Point mutations in a minibinder against a DUF4259 domain-containing protein

The site on this DUF4259 domain-containing protein from Bacteroidota posed a mixed chemical problem. It was crowded with aspartates and glutamates, whose charges are costly to remove from water, yet it also presented aliphatic and aromatic side chains and a stretch of loop backbone. A binder had to accommodate all of these on one surface. All structures and binding effects described here were computed estimates, which only experiments could confirm.

Target sequence: MGAWGNRNFENDGAIDWLNDFLAKPSENRLKEVFHFIVDQEEFIDSDESFEALAAAEIVAAQKGAKSEDFPKEIADNKFSKVIDWELLTQLAIKVVDKILHFPGHSELRELWLESDEYEQWVSVQQDLIERLRGKGD

Starting binder sequence: ELPEELLEDLGPDDARAIRRILRRLERAKDGGNVKALKMLLRQLGRRVRRYAGAREEYYRVYRELYDEVIELIEELRGRRRRRRRRRRR

The 89-residue binder met the target through its second and third helices. Helix 2 directed R20, R23, R24 and R27 toward target D12, D16, D47, E48 and E51. On helix 3, binder K35 lay against target W4, binder M39 against target L111 and W112, and binder Q43 formed a hydrogen bond with target D47. Binder R42, R46, R47 and R50 faced further acidic residues. Each trial made one mutation in the template, meaning the best design up to that point, and was ranked against it.

Trial 1. M39F ranked better and became the template. The methionine in binder helix 3 had touched target L111 and W112; the phenylalanine kept these and also reached A3 and F50. A broad, rigid ring probably filled this hydrophobic patch more completely than a flexible chain. Elsewhere, binder R24 and R47 gained salt bridges to target D16 and D47, respectively, and binder R42 gained a hydrogen bond to the backbone of target L111. Binder R20 lost its packing against target D47 and its salt bridges to E48 and E51.

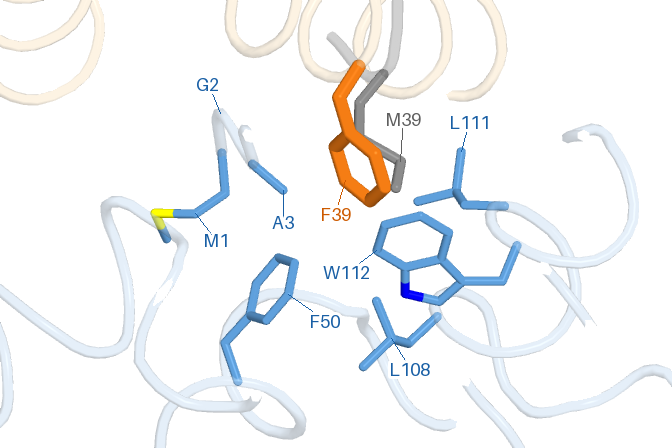
Close-up of M39F with target A3, F50, L111 and W112, showing the old side chain in gray, the new one in orange and target residues in blue. Throughout, dashed lines are the polar contacts of just the one model drawn; a bond that most other predictions lack is treated as absent in the text.

Trial 2. With R24D, the modelled interface deteriorated sharply. The helix 2 arginine had rested against target M1 and D12 and formed a salt bridge with D16, whereas the variant could not be placed reliably on the target. A carboxylate introduced beside two target aspartates was probably repelled by them.

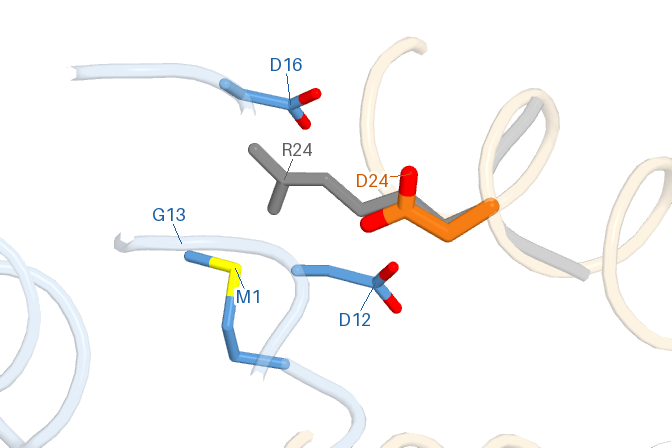
Close-up of R24D with target M1, D12, G13 and D16.

Trial 3. R46Y left the ranking essentially unchanged and was not kept. In helix 3, the arginine had touched target L111 and paired with E114. The tyrosine gave up that salt bridge but lay against target F43, E107, E110 and L111. Binder R49 picked up target E114 and binder R20 regained target E51, while binder R42 lost its salt bridge to target E114 and binder R50 lost those to target D45 and E107. The added packing and the rearranged charge pairs appeared to cancel out.

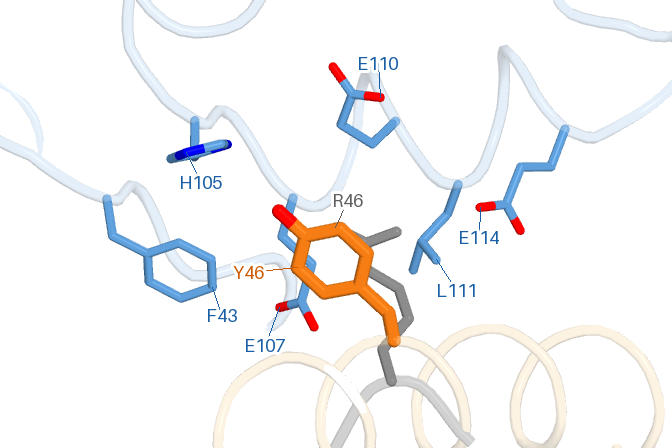
Close-up of Y46 replacing R46 in the binder, with target F43, E107, E110, L111 and E114.

Trial 4. The modelled interface improved with Y51F, which was carried forward alongside F39. Neither the tyrosine nor the phenylalanine at this helix 3 position made a persistent contact with the target, so the contacts did not explain the gain. Removing the hydroxyl may have suited the binder's own packing.

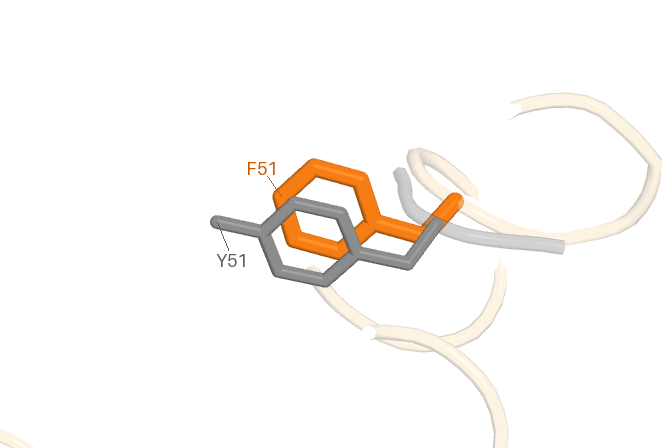
Close-up of Y51F, with no target residue near enough to be drawn.

Trial 5. L25V ranked much worse. The leucine, in binder helix 2, had no stable contact with the target, yet the valine variant yielded no dependable model of the complex. The cause may have been internal, since valine is shorter and its β-branching is less favorable in a helix.

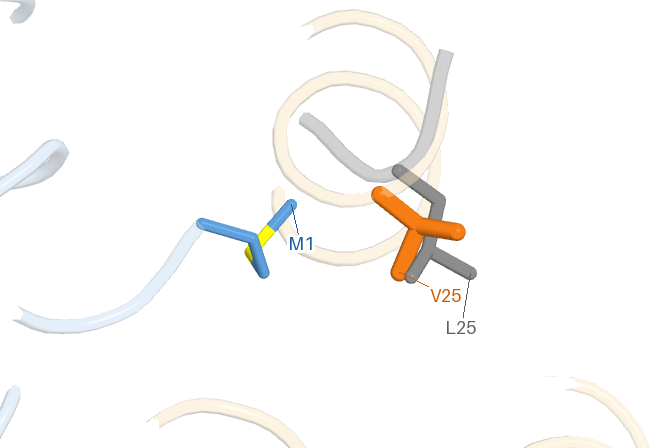
Close-up of L25V with target M1.

Trial 6. F39A caused a large deterioration of the modelled interface. The phenylalanine had spanned target A3, F50, L111 and W112, and with alanine the binder's position became uncertain. A methyl group presumably left most of the hydrophobic patch unfilled, consistent with the earlier preference for phenylalanine over methionine.

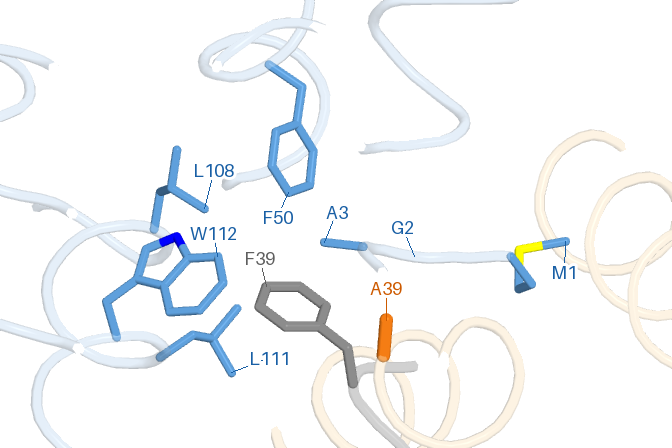
Close-up of F39A with target A3, F50, L111 and W112.

Trial 7. The R23L variant ranked far below the template. This helix 2 arginine had paired with target D16 in the starting design but had no lasting target contact in the template, so direct contacts did not account for the variant's lack of a well-defined binding mode. Losing a positive charge near an acidic surface, or exposing a nonpolar side chain to water, may have contributed.

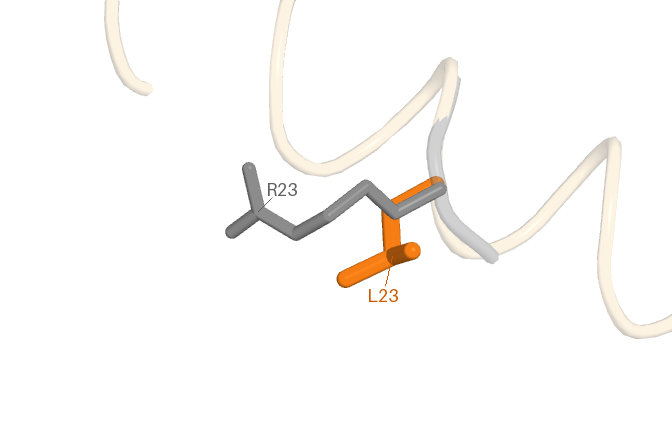
Close-up of R23L, for which no target residue lies close enough to be shown.

Trial 8. L40N ranked much worse. The leucine in binder helix 3 had lain against target M1, while the asparagine variant had no convincing placement. A short polar amide was probably a poor partner for the methionine, and asparagine also tends to destabilize helices.

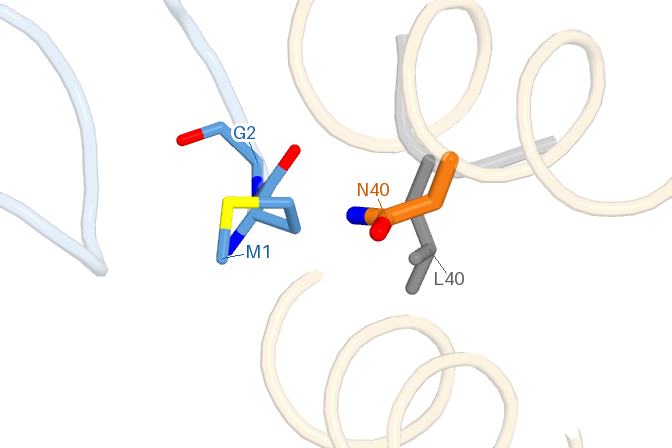
Close-up of L40N with target M1 and G2.

Trial 9. After R47H, the modelled interface deteriorated markedly. The helix 3 arginine had formed salt bridges with target D47 and E107, but the histidine only grazed E107. Being shorter and mostly uncharged at neutral pH, histidine probably could neither span these carboxylates nor offset their charge.

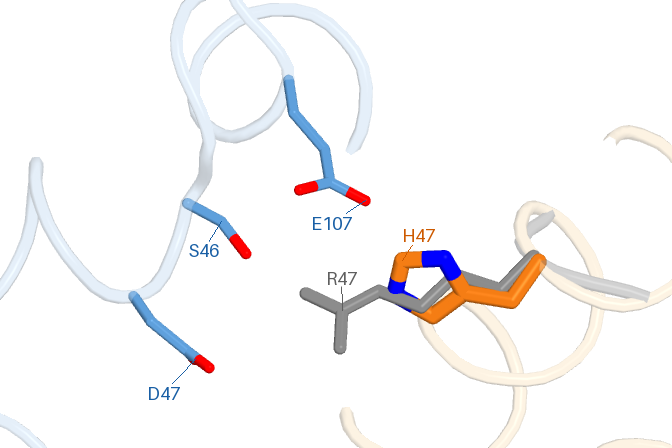
Close-up of R47H with target S46, D47 and E107.

Trial 10. R42F ranked far worse. From binder helix 3, the arginine had donated a hydrogen bond to the backbone of target L111, and the phenylalanine variant gave no trustworthy arrangement of the two chains. The ring had no donor for that carbonyl and no charge to complement nearby target E114, either of which could explain the decline.

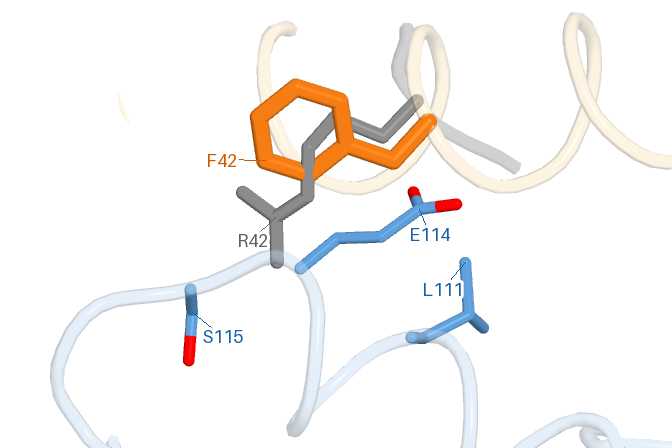
Close-up of R42F with target L111, E114 and S115.

Trial 11. N33F also ranked far worse. The asparagine, in a binder loop, had only brushed target W4, and the variant could not be positioned with confidence. So slight a contact explained little. Asparagine often supports turns and caps helices, so the bulky replacement may have disturbed the loop leading into helix 3.

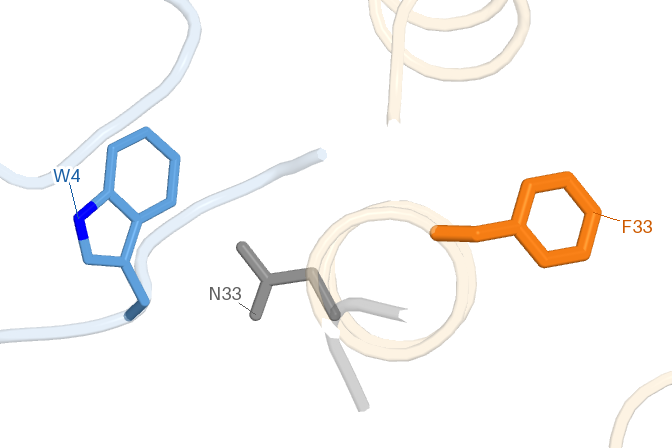
Close-up of N33F with target W4.

Trial 12. R24S improved the modelled interface greatly and joined F39 and F51 in the template. The serine gave up the arginine's salt bridge to target D16, but it stayed against M1 and D12 and formed hydrogen bonds with D12 and the backbone of G2. Binder R20 gained packing against target M1 and D47 and a salt bridge to E48, while binder R46 lost a salt bridge to target E110. A small hydroxyl side chain probably let helix 2 sit snugly against the target's N-terminus. In hindsight, the result with aspartate here more likely reflected the added negative charge than the missing arginine.

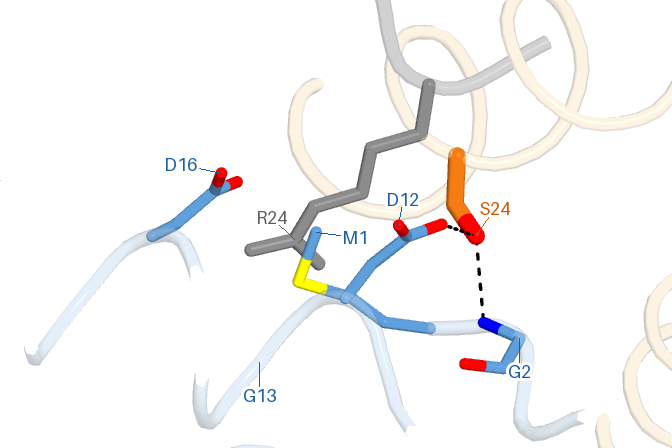
Close-up of R24S with target M1, G2, D12 and D16.

Trial 13. With R27L, the design ranked much worse. The arginine, about one helical turn beyond binder S24, had lain against target D12 and formed salt bridges with D12 and D16. The leucine variant had no reliable binding mode, probably because it left these aspartates facing a hydrocarbon instead of a countercharge.

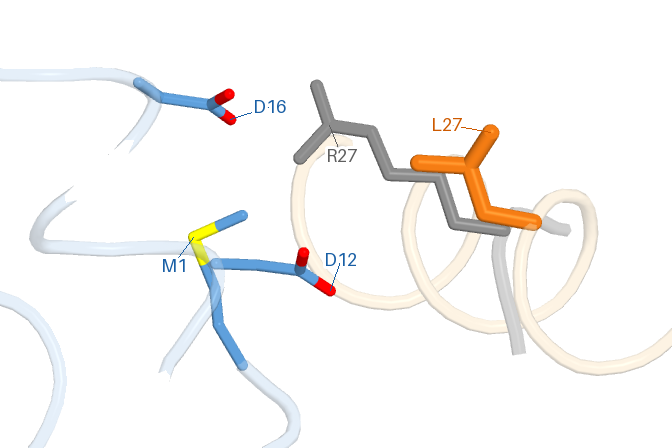
Close-up of R27L with target M1, D12 and D16.

Trial 14. Q43E led to a severe deterioration of the modelled interface. The helix 3 glutamine had made hydrogen bonds to target S46, D47 and the backbone of M1, while also touching L111. With glutamate, the placement of the binder became doubtful. Although nearly the same shape, glutamate lacked the amide's hydrogen-bond donor and was probably repelled by target D47 and E107.

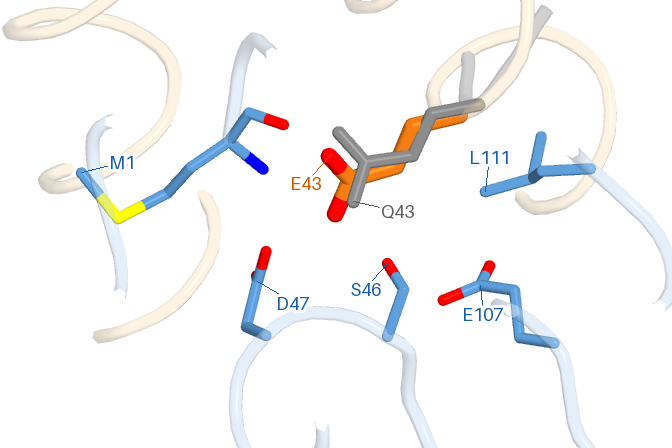
Close-up of Q43E with target M1, S46, D47, E107 and L111.

Trial 15. R42M ranked far below the template. The arginine's hydrogen bond to the backbone of target L111 disappeared, and the methionine made only glancing contact with L111, E114 and S115. Binder R46 regained its salt bridge to target E110, but binder R20, F39 and R50 lost interactions with target D47, M1 and E107, respectively. Since both a flexible and an aromatic nonpolar residue had fared poorly, position 42 appeared to need arginine's donor groups or its charge.

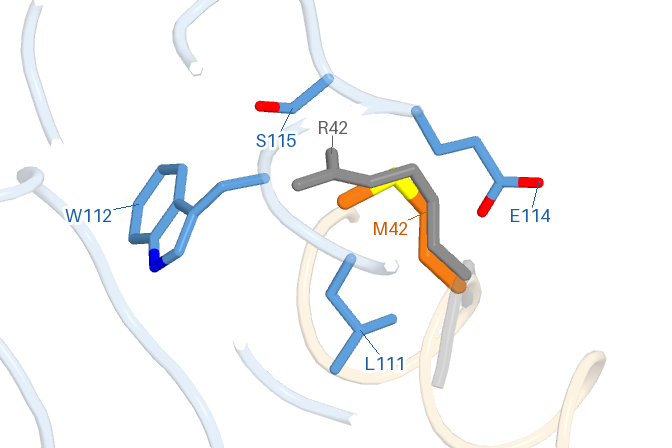
Close-up of R42M with target L111, W112, E114 and S115.

Trial 16. The modelled interface deteriorated greatly with F39Y. In this template, the phenylalanine was surrounded by target M1, G2, A3, F50, L111 and W112, whereas the tyrosine variant could not be seated convincingly. The added hydroxyl may have been too bulky for the pocket, or buried without a suitable partner. Together with methionine and alanine, this pointed to a close fit for a large, wholly nonpolar side chain.

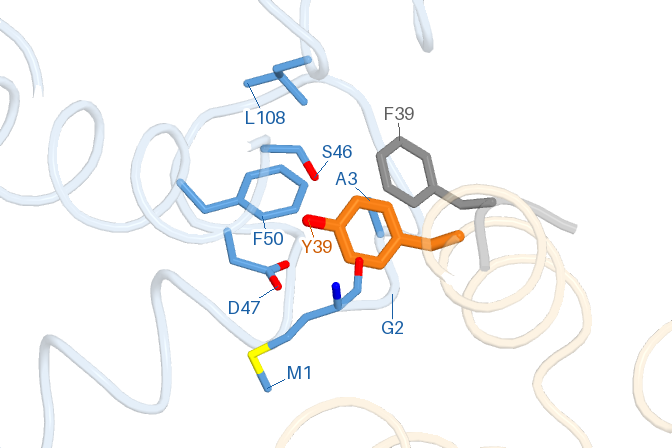
Close-up of F39Y with target M1, G2, A3, D47, F50 and L108.

Trial 17. R47E ranked much worse. The arginine's salt bridges to target D47 and E107 were no longer possible, and no credible complex emerged. Charge reversal presumably turned attraction into repulsion, which agreed with the histidine result in suggesting a need for a long, positive side chain.

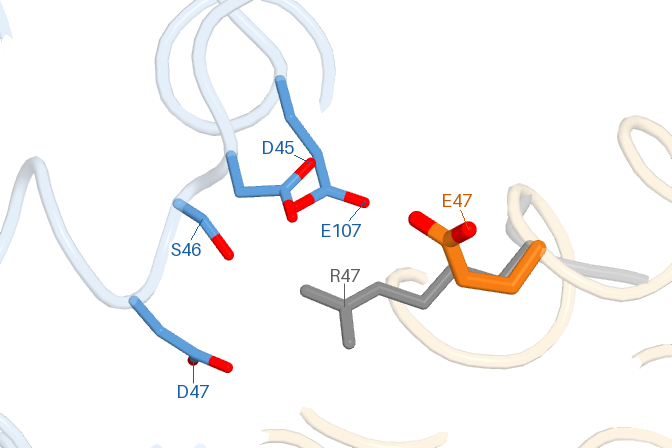
Close-up of R47E with target D45, S46, D47 and E107.

Trial 18. Q43K ranked about level with the template and was not adopted. The lysine lost the glutamine's hydrogen bond to the backbone of target M1, but kept the one to S46 and the contact with L111. It also lay against target E107 and formed salt bridges with D45, D47 and E107. Meanwhile, binder F39 reached target L108 and binder R42 touched target E114. Binder R47 exchanged target D47 for D45, and binder R50 lost its salt bridges to target D45 and E107. The lysine thus seemed largely to take over carboxylates that neighboring arginines had already engaged.

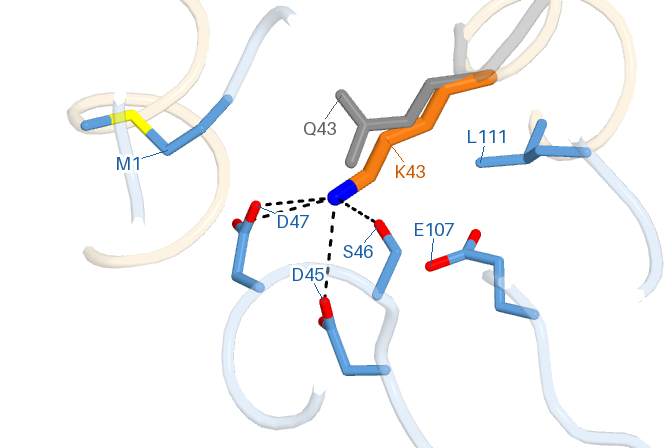
Close-up of Q43K with target M1, D45, S46, D47, E107 and L111.

The best design overall came from trial 12 and carried M39F, Y51F and R24S. It ranked far better than the starting design, and its interface was predicted with confidence.

Final binder sequence: ELPEELLEDLGPDDARAIRRILRSLERAKDGGNVKALKFLLRQLGRRVRRFAGAREEYYRVYRELYDEVIELIEELRGRRRRRRRRRRR

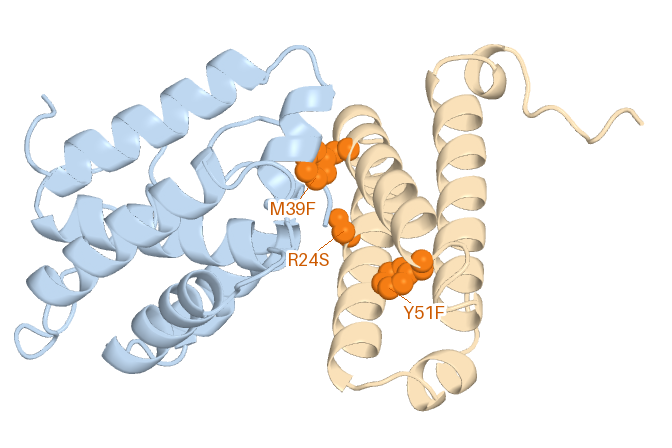
The final complex, with the target in pale blue, the binder in pale orange and the side chains that differ from the start as orange spheres.

For this target, the predictions favored a closely fitted hydrophobic center. Binder position 39 was best served by phenylalanine, set among target M1, G2, A3, F50, L111 and W112, with binder L40 also covering the target's N-terminus. Beside this center, position 24 favored a small, neutral serine able to form hydrogen bonds with target D12 and the G2 backbone. Position 43 suited a hydrogen-bond donor, either glutamine or lysine, near target S46 and D47.

Around these residues, the predictions favored arginine at binder position 27 for target D12 and D16, at 47 for target D47 and E107, and at 42 for the backbone of target L111. Binder R23, which paired with target D16 in the final model, was also better retained, whereas position 46 accepted tyrosine as well as arginine. Among binder positions with little or no target contact, L25, N33 and F51 were preferred, possibly because they supported the fold.

The changes to avoid, according to these models, were acidic residues at binder positions 24, 43 and 47, a smaller or hydroxylated side chain at 39, asparagine at 40, histidine at 47, and nonpolar replacements at 23, 27 and 42. Despite the acidity of the site, more positive charge was not always expected to strengthen binding: lysine at 43 brought no net gain, and the greatest improvement came from replacing an arginine with serine.